The target is 1205_t:CDS:1 from Paraglomus brasilianum.

Target sequence: MSQALQTISQETALVDNIPSLDISRTLTAIQTAITRLDTTTATMTNRIDALTTTMTNRIDALTDRIDNMDTRNLARVLNLRITAPDTTLEVISDTTGNVPQNYPETIAALRAMTRQNIDALLTFYRLQNTGTVENKRIRLAKHLGIRLS

Starting antibody Fv, with each chain numbered sequentially: VH: DVQLQESGPSLVKPSQTLSLTCSVTGDSISRGYWSWIRKFPGNRLEYMGYVDRDGDTYYNPSLKSRISITRDTSKNQYYLDLNSVTTEDTATYYCANDNLSYWGQGTLVTVSA VL: DIVLTQSPATLSVTPGNSVSLSCRASQSVYGFLHWYQQKSHESPRLLIKYASNLQSGIPSRFRGRGRGTRFRLSINSVETEDFGMYFCQQDLTDPLTFGGGTKLEIK

Computed backbone of the complex, before any changes:
């Protein structure tokens, strides 16, 4: 197509004063415009595809966070029903699904736990790390759905 | 990496106060917990206590009110004072971070007349 | 205080053989038990955290297991660099306590 138009344009330039010269320049301009539209359309399609992929990934990530939040809240509800000090507690993950290595396995463990381990758990769960050790233990217990009293 | 270094006298007389310094590099003592541990002749280890990021302390009840742990955040140092020492306080004294993952080299303190 | 009792007090072994060291707690420490190595004239080195988690830079021949009141440290194919003292330590509750140690020595 473009080679043929170039050849026609060269032959038309040799024949001056013929109305067909305007037709040849018009055909070249139309072909250029078509090529630019094709390029623009391809660019827009690629940008739409990239945006669609980005939005899908973000929606999927939000769905995963909501599912994790639901799982964590169920675990808290189950922990609220536990009253025996030696019963195994449900584990509460962080917002990304990770589980701490120093999680208190029982109410008795949480009651006995050192300030250092409580602070590590508060940091793991992104909770305020202020106040007395008993304030911290209560804050952690509330986050885990555990009744200490 | 965190490095800890104990310094202080190696000989202390009975009834005096044992005073040691831990110099910390590679981390700020404004964060976490900073501990003192001692090892008696015969390889018995005893956890003595800590100072935390707020300057609050914990002391092993076995040391009763003889122990004091303080800090100077501007020097990045923390200190052990153990008063009214006896020959039974002869030990190698270590400073350590809150996980006890980094320890100083230890300093032998002998209590004798 | 939680008492940690280590046994045996001394363990003699020929390099290349495997050994197992015991630590018993006077009450449950759940998984809050840690293992340290101390060679002559050195400070303690953390080997294993939370009963079974091998620390960075520690050879894979070291393995910890146990939960509650009974814990073991195993060394598969002991090397000459492994001789020294081994301590268990609990940090469930204050005061932190250590076991009396097991001396690993060449037979």
């Amino acid at each position: 197509m473009s080679q043929a138009l170039q050849t026609i344009s060269q032959e038309t330039a040799l024949v001056d004063n013929i109305p067909s010269l305007d037709i040849s320049r018009t055909l070249t301009a139309i072909q250029t415009a078509i090529t630019r539209l094709d390029t623009t359309t391809a660019t827009m399609t690629n940008r739409i595809d990239a945006l669609t992929t980005t939005m899908t990934n973000r929606i999927d990530a939000l769905t995963d966070r909501i599912d994790n939040m639901d799982t964590r809240n169920l675990a808290r509800v189950l922990n609220l029903r536990i009253t025996a000090p030696d019963t195994t507690l449900e584990v509460i993950s962080d917002t990304t699904g990770n589980v701490p290595q120093n999680y208190p396995e029982t109410i008795a463990a949480l009651r006995a736990m050192t300030r250092q381990n409580i602070d590590a758990l508060l940091t793991f769960y992104r909770l305020q790390n202020t106040g007395t050790v008993e304030n911290k233990r209560i804050r952690l217990a509330k986050h885990l759905g555990i009744r200490l009293s | 990496d965190v490095q800890l270094q104990e310094s202080g006298p190696s000989l202390v007389k009975p009834s005096q106060t044992l005073s040691l310094t831990c110099s910390v590099t590679g981390d700020s003592i404004s964060r976490g917990y900073w501990s003192w541990i001692r090892k008696f002749p015969g390889n018995r280890l005893e956890y003595m206590g800590y100072v935390d990021r707020d300057g609050d302390t914990y002391y092993n009840p076995s040391l009763k009110s003889r122990i004091s742990i303080t800090r100077d955040t501007s020097k990045n140092q923390y200190y052990l004072d153990l008063n009214s020492v006896t020959t039974e306080d002869t030990a190698t004294y270590y400073c350590a971070n809150d996980n006890l993952s980094y320890w100083g080299q230890g300093t032998l303190v002998t209590v004798s007349a | 205080d939680i008492v940690l009792t280590q046994s045996p007090a001394t363990l003699s072994v020929t390099p290349g053989n495997s050994v197992s060291l015991s630590c018993r707690a006077s009450q449950s420490v759940y998984g809050f038990l840690h293992w340290y190595q101390q060679k002559s004239h050195e400070s303690p080195r953390l080997l294993i955290k939370y009963a079974s988690n091998l620390q960075s830079g520690i050879p894979s021949r070291f393995r910890g297991r146990g939960r509650g009141t009974r814990f073991r440290l195993s060394i598969n194919s002991v090397e000459t660099e492994d001789f020294g003292m081994y301590f268990c330590q609990q940090d469930l509750t204050d005061p932190l306590t250590f076991g009396g140690g097991t001396k690993l020595e060449i037979k």

All structures and binding changes here are a computational model's predictions, not experimental observations.

## Trial 1: CDR-H3

Mutating heavy-chain aspartate 98 to threonine gave a better predicted binder, which became the baseline. The aspartate had only grazed target Gln116, and the threonine made no lasting contact, so the contacts did not explain the gain.

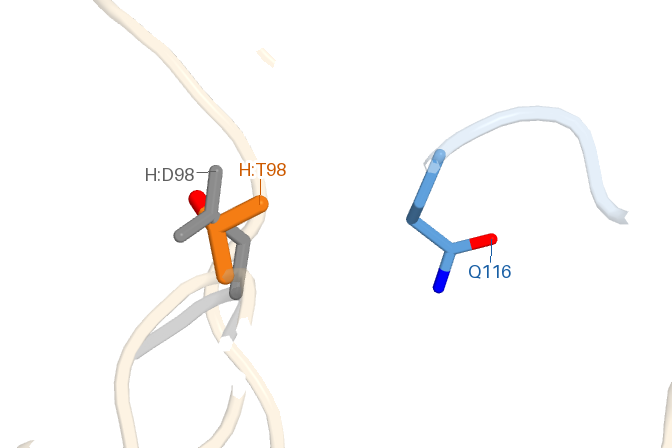
Heavy-chain aspartate 98 to threonine near target Gln116, with the old side chain gray, the new one orange and target residues blue. The close-ups each come from a single predicted structure, whose polar contacts are dashed; the text goes by what most predictions agree on, which may be fewer bonds.

## Trial 2: CDR-H2 and CDR-L1

Heavy-chain arginine 53 to lysine, heavy-chain aspartate 56 to glycine and light-chain phenylalanine 32 to arginine together ranked far worse. The model could not place this variant reliably. In the baseline, Arg53 and Asp56 had formed salt bridges with target Asp119 and Arg115, respectively, while Phe32 lay against target Asn102, Met113 and Asn117. Any of these mutations could have been responsible.

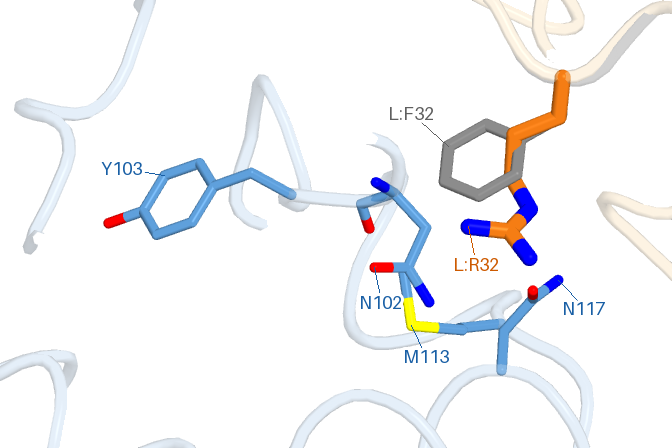
Light-chain phenylalanine 32 to arginine, overlaid on the baseline pose near target Asn102, Met113 and Asn117.

## Trial 3: CDR-H1, CDR-H2 and CDR-L1

Heavy-chain tyrosine 33 to glycine, heavy-chain arginine 53 to tyrosine and light-chain tyrosine 30 to glycine were, as a set, strongly disfavored by the calculation. No dependable complex emerged. Tyr33 had rested on target Arg115, Gln116 and Asp119, and Tyr30 on target Glu105, Thr106 and Ala109. Removing both rings plausibly stripped away too much surface, although no mutation was isolated.

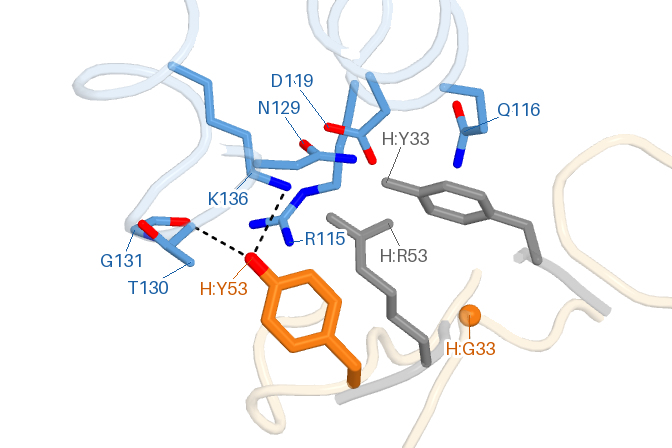
Heavy-chain tyrosine 33 to glycine and arginine 53 to tyrosine, near target Arg115, Gln116, Asp119 and Asn129.

## Trial 4: Light-chain position 96

With light-chain leucine 96 changed to phenylalanine, the design was predicted to bind more weakly. Leucine had just brushed target Thr114, whereas the ring pressed against Thr114 and Gln116. However, light-chain Leu92 lost its contact with target Ala109, and light-chain Thr93 its hydrogen bond to the target Ala112 backbone. The added bulk may have displaced CDR-L3.

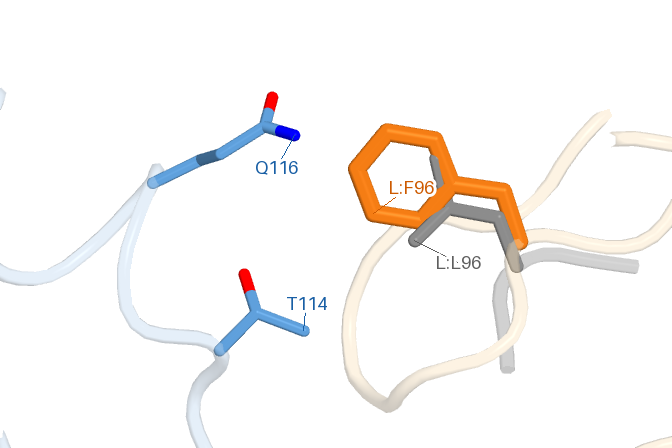
Light-chain leucine 96 to phenylalanine beside target Thr114 and Gln116.

## Trial 5: Light-chain position 30

Light-chain tyrosine 30 to phenylalanine made the design much less likely to bind, by the model. The ring still met target Glu105 and Ala109, but both the packing and the hydrogen bond with target Thr106 disappeared. A new backbone hydrogen bond from light-chain Asp91 to target Thr114 did not compensate, suggesting that the tyrosine hydroxyl was an important anchor.

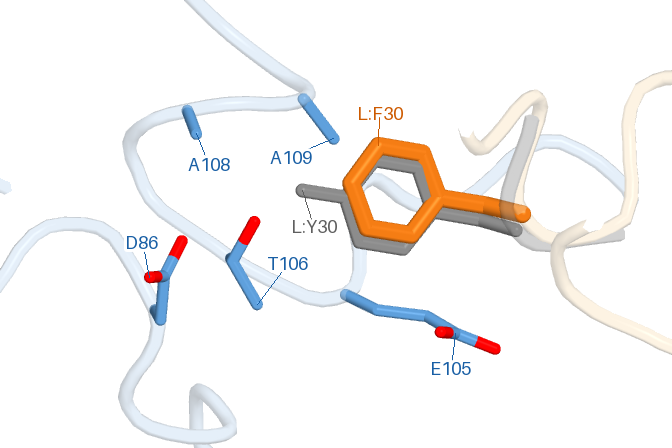
Light-chain tyrosine 30 to phenylalanine beside target Glu105, Thr106 and Ala109.

## Trial 6: CDR-H1, CDR-L2 and CDR-L3

Combining heavy-chain tyrosine 33 to aspartate, light-chain tyrosine 50 to proline and light-chain leucine 92 to alanine gave a far poorer predicted binder. Its placement was uncertain. Tyr50 had covered target Gln101 and Asn102, Leu92 had touched target Ala109, and Asp33 would have brought a like charge toward target Asp119. Lost packing and repulsion were both possible causes.

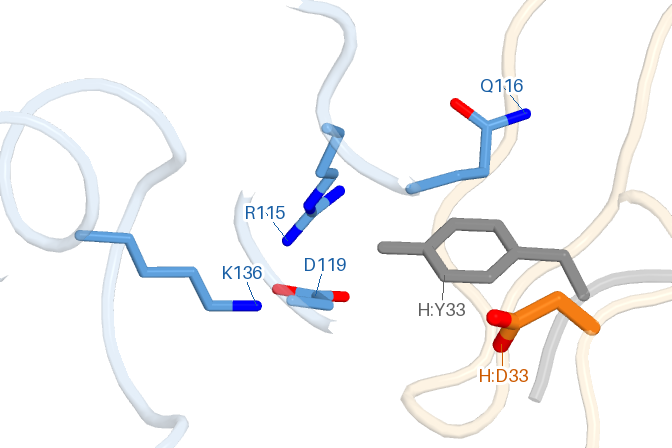
Heavy-chain tyrosine 33 to aspartate, overlaid on the baseline pose near target Arg115, Gln116 and Asp119.

## Trial 7: Heavy-chain position 50

Heavy-chain tyrosine 50 to glutamate was predicted to bind more tightly and was carried forward. Packing against target Gln116 gave way to a salt bridge with target Arg115, and this charge pairing probably drove the gain. Heavy-chain Asp52 also settled against Arg115, while heavy-chain Asp56 and Asn99 gained backbone hydrogen bonds to Arg115 and Gln116, respectively. Heavy-chain Arg53 gave up a hydrogen bond to target Asn129.

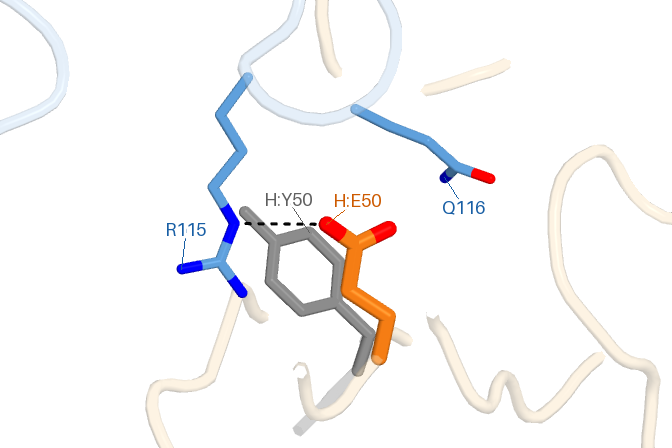
Heavy-chain tyrosine 50 to glutamate beside target Arg115 and Gln116.

## Trial 8: Heavy-chain position 56

The design ranked worse when heavy-chain aspartate 56 became serine. Serine still hydrogen-bonded to target Arg115, and heavy-chain Arg53 gained a salt bridge with target Asp119, but heavy-chain Asn99 lost its bond to target Gln116. That loss, or the reduced negative charge near Arg115, may have tipped the balance.

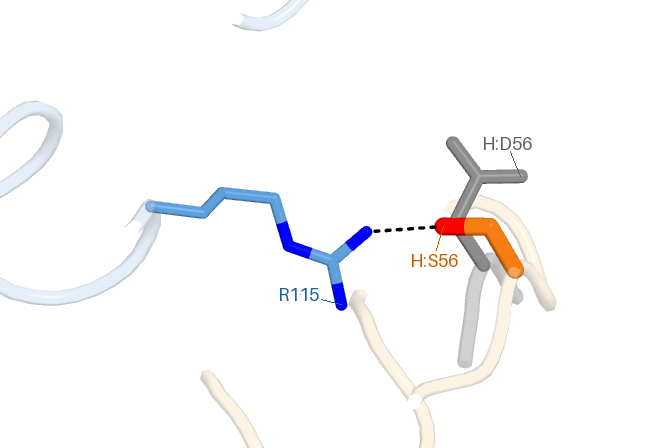
Heavy-chain aspartate 56 to serine beside target Arg115.

## Trial 9: CDR-H1, CDR-H2 and CDR-L3

Heavy-chain tyrosine 33 to lysine, heavy-chain arginine 53 to leucine and light-chain threonine 93 to histidine jointly ranked far worse. The model found no convincing arrangement. The mutations replaced the ring beside target Arg115 with a like charge, removed the side chain bonded to the target Asn129 backbone, and enlarged the residue against target Ala112. Their effects could not be separated.

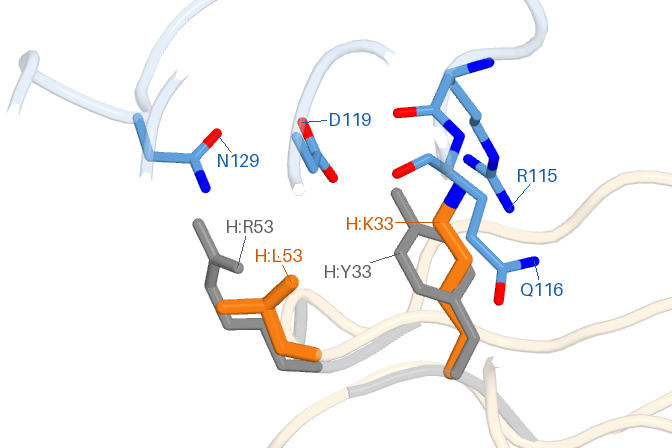
Heavy-chain tyrosine 33 to lysine and arginine 53 to leucine, overlaid on the baseline pose near target Arg115, Asp119 and Asn129.

## Trial 10: Heavy-chain position 33

Heavy-chain tyrosine 33 to phenylalanine left predicted binding essentially unchanged, and the baseline kept tyrosine. The ring still lay across target Arg115, Gln116 and Asp119, losing only the hydrogen bond to Asp119. This hydroxyl, unlike that of light-chain Tyr30, appeared dispensable.

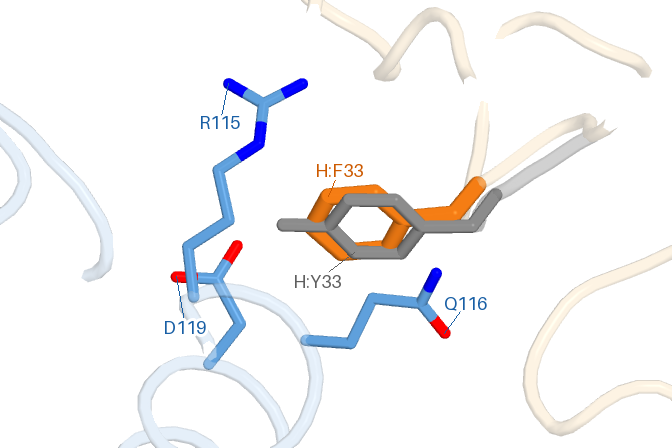
Heavy-chain tyrosine 33 to phenylalanine beside target Arg115, Gln116 and Asp119.

## Trial 11: CDR-H2, CDR-L2 and CDR-L3

Heavy-chain arginine 53 to tyrosine, light-chain asparagine 53 to threonine and light-chain aspartate 91 to serine were together favored by the calculation, and all entered the baseline. Arg53 had bonded to target Asn129 but sat near the like charge of target Lys136. The neutral tyrosine instead leaned on target Asp119 and hydrogen-bonded to it and Lys136.

Light-chain Thr53 kept the hydrogen bond to target Gln101 and added packing, while Ser91 retained the backbone bond to target Asn117. New backbone bonds joined heavy-chain Thr57 to target Arg115 and light-chain Leu92 to Asn117. Relief of repulsion may have helped, but the credit belonged to the set.

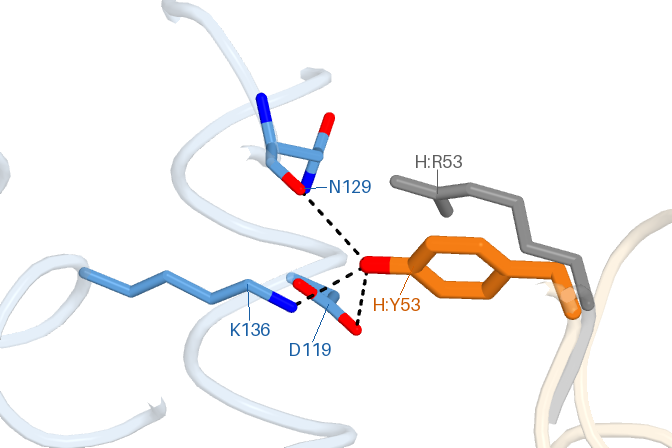
Heavy-chain arginine 53 to tyrosine among target Asp119, Asn129 and Lys136.

## Trial 12: Light-chain position 92

Light-chain leucine 92 to aspartate produced a far poorer predicted binder. No reliable binding geometry remained. Leucine had nestled against target Ala109 while its backbone bonded to target Thr114 and Asn117. A carboxylate probably suited that nonpolar contact badly, since burying a charge costs it its water.

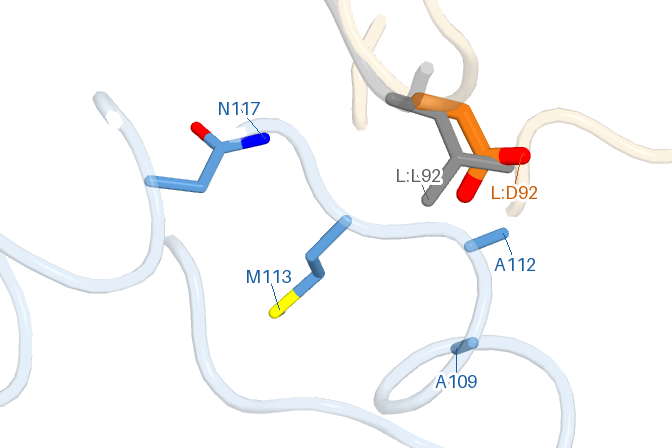
Light-chain leucine 92 to aspartate, overlaid on the baseline pose near target Ala109, Ala112 and Asn117.

## Trial 13: CDR-H2 and CDR-L3

With heavy-chain aspartate 56 to glutamate, light-chain leucine 92 to glutamate and light-chain threonine 93 to isoleucine, the design was much less likely to bind, by the model. Its position on the target was unresolved. Glu92 again brought charge toward target Ala109, and Ile93 lacked a hydroxyl for the target Ala112 backbone. Lengthening residue 56 near target Arg115 could also have contributed.

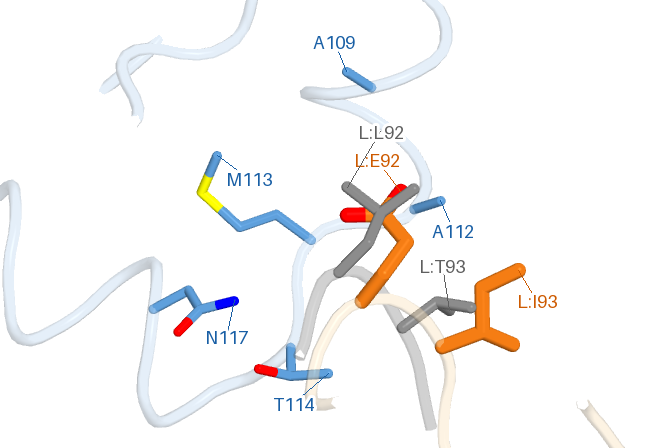
Light-chain leucine 92 to glutamate and threonine 93 to isoleucine, near target Ala109, Ala112 and Thr114.

## Trial 14: Light-chain position 32

Light-chain phenylalanine 32 to histidine was predicted to bind more weakly. Histidine stayed against target Asn102 but no longer reached Met113 or Asn117. The smaller, more polar ring apparently filled this site less well.

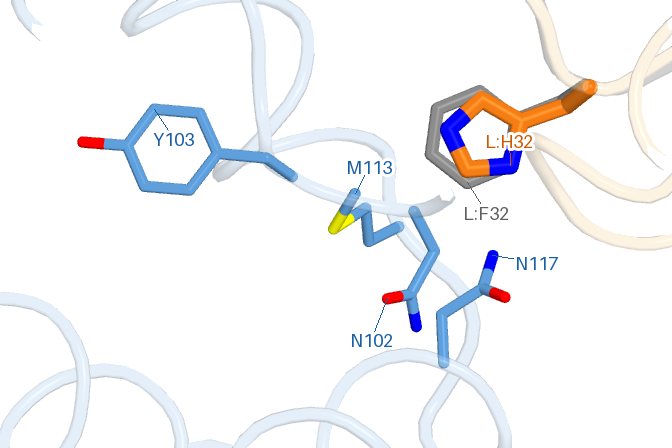
Light-chain phenylalanine 32 to histidine near target Asn102, Met113 and Asn117.

## Trial 15: Heavy-chain position 33

Changing heavy-chain tyrosine 33 to leucine ranked far worse. Leucine touched target Arg115 and Gln116 but not Asp119. Heavy-chain Tyr53 also lost hold of Asp119, and heavy-chain Asp56 its bond to Arg115, although light-chain Arg67 gained packing with target Glu105. Since phenylalanine had been tolerated, a flat aromatic ring seemed to support the neighboring contacts.

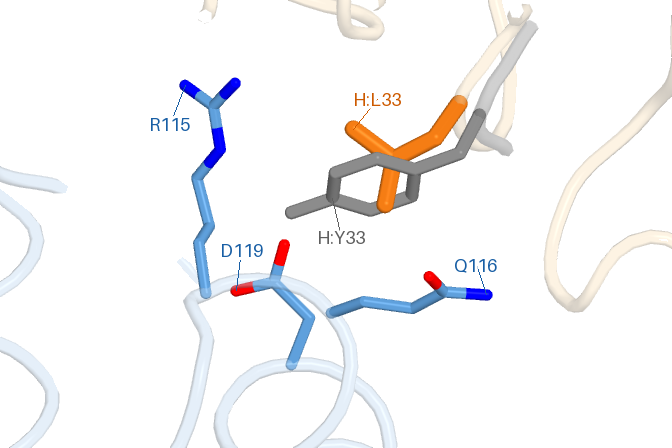
Heavy-chain tyrosine 33 to leucine near target Arg115, Gln116 and Asp119.

## Trial 16: CDR-H1, CDR-H2 and CDR-L1

The calculation strongly disfavored heavy-chain tyrosine 33 to phenylalanine combined with heavy-chain tyrosine 53 to glutamate and light-chain phenylalanine 32 to tyrosine. Phe33 kept its packing, and Tyr32 added hydrogen bonds to the backbone of target Asn102 and Tyr103. Glu53, however, exchanged bonds to target Asp119 and Lys136 for a like charge near Asp119, a plausible but unisolated cause. The backbone bonds from heavy-chain Thr57 to target Arg115 and light-chain Leu92 to target Asn117 also vanished.

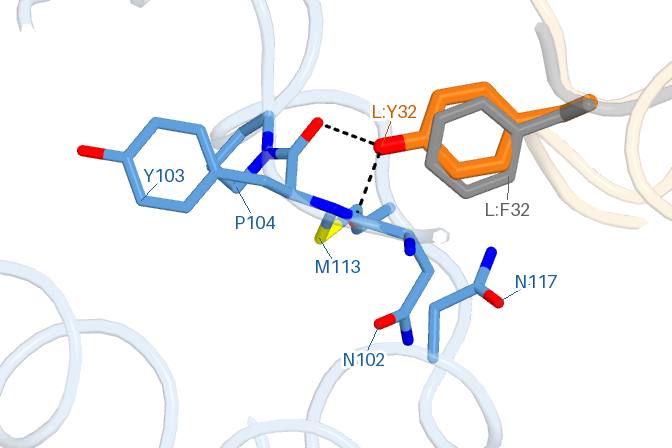
Light-chain phenylalanine 32 to tyrosine near target Asn102, Tyr103 and Met113.

## Trial 17: CDR-H1 and CDR-L3

Heavy-chain tyrosine 33 to phenylalanine, light-chain leucine 92 to tyrosine and light-chain threonine 93 to serine were together predicted to bind much more weakly. Tyr92 touched target Ala109 and Ala112 but lost the backbone bonds to Thr114 and Asn117, and Ser93 no longer bonded to Ala112. New hydrogen bonds from heavy-chain Tyr47 and Glu50 to target Gln116 did not offset this. Because Phe33 alone had been neutral earlier, the CDR-L3 pair was the likelier cause.

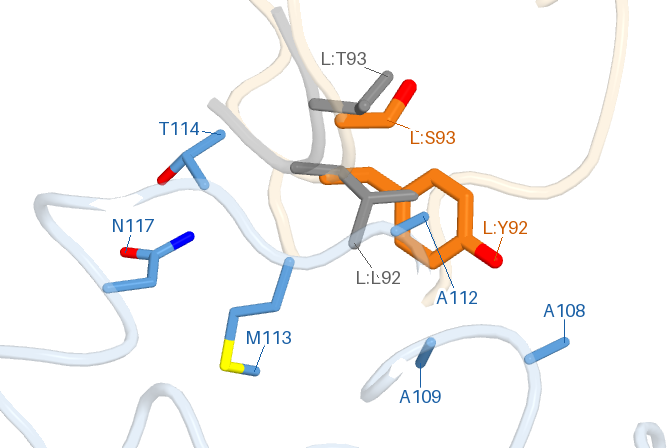
Light-chain leucine 92 to tyrosine and threonine 93 to serine, near target Ala109, Ala112, Thr114 and Asn117.

## The final design

The best design came from trial 11 and carried heavy-chain Glu50, Tyr53 and Thr98 with light-chain Thr53 and Ser91. It ranked far better than the start, and its interface was predicted with confidence.

Final sequences: VH: DVQLQESGPSLVKPSQTLSLTCSVTGDSISRGYWSWIRKFPGNRLEYMGEVDYDGDTYYNPSLKSRISITRDTSKNQYYLDLNSVTTEDTATYYCANTNLSYWGQGTLVTVSA VL: DIVLTQSPATLSVTPGNSVSLSCRASQSVYGFLHWYQQKSHESPRLLIKYASTLQSGIPSRFRGRGRGTRFRLSINSVETEDFGMYFCQQSLTDPLTFGGGTKLEIK

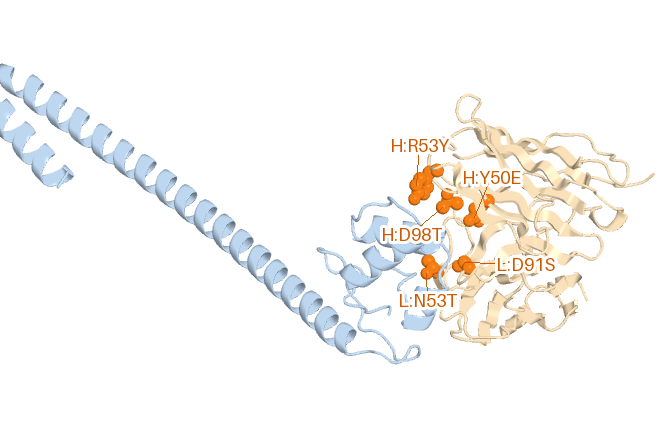
The final complex, with the target pale blue, the binder pale orange and side chains that differ from the start as orange spheres.

## What the target wants

On the heavy chain, the predictions favored acidic residues around target Arg115: Glu50, Asp52 and Asp56. Position 33 called for an aromatic ring across target Arg115, Gln116 and Asp119, with the hydroxyl optional. Neutral tyrosine at 53 suited the oppositely charged target Asp119 and Lys136, though it was tested only in combinations. Threonine was preferred to aspartate at 98, without a clear contact explanation.

On the light chain, they favored Tyr30 with its hydroxyl on target Thr106, Phe32 against target Met113 and Asn117, and a CDR-L3 that kept Leu92 on target Ala109, Thr93 on Ala112 and its backbone bonded to Thr114 and Asn117. Tyr50 and Thr53 met target Gln101 and Arg67 paired with target Glu105, though none was tested alone.

The predictions argued against shrinking the rings at heavy-chain 33 or light-chain 32, placing an acid at light-chain 92, or adding bulk at light-chain 96. New contacts offered little when they came at the expense of the CDR-L3 hydrogen bonds.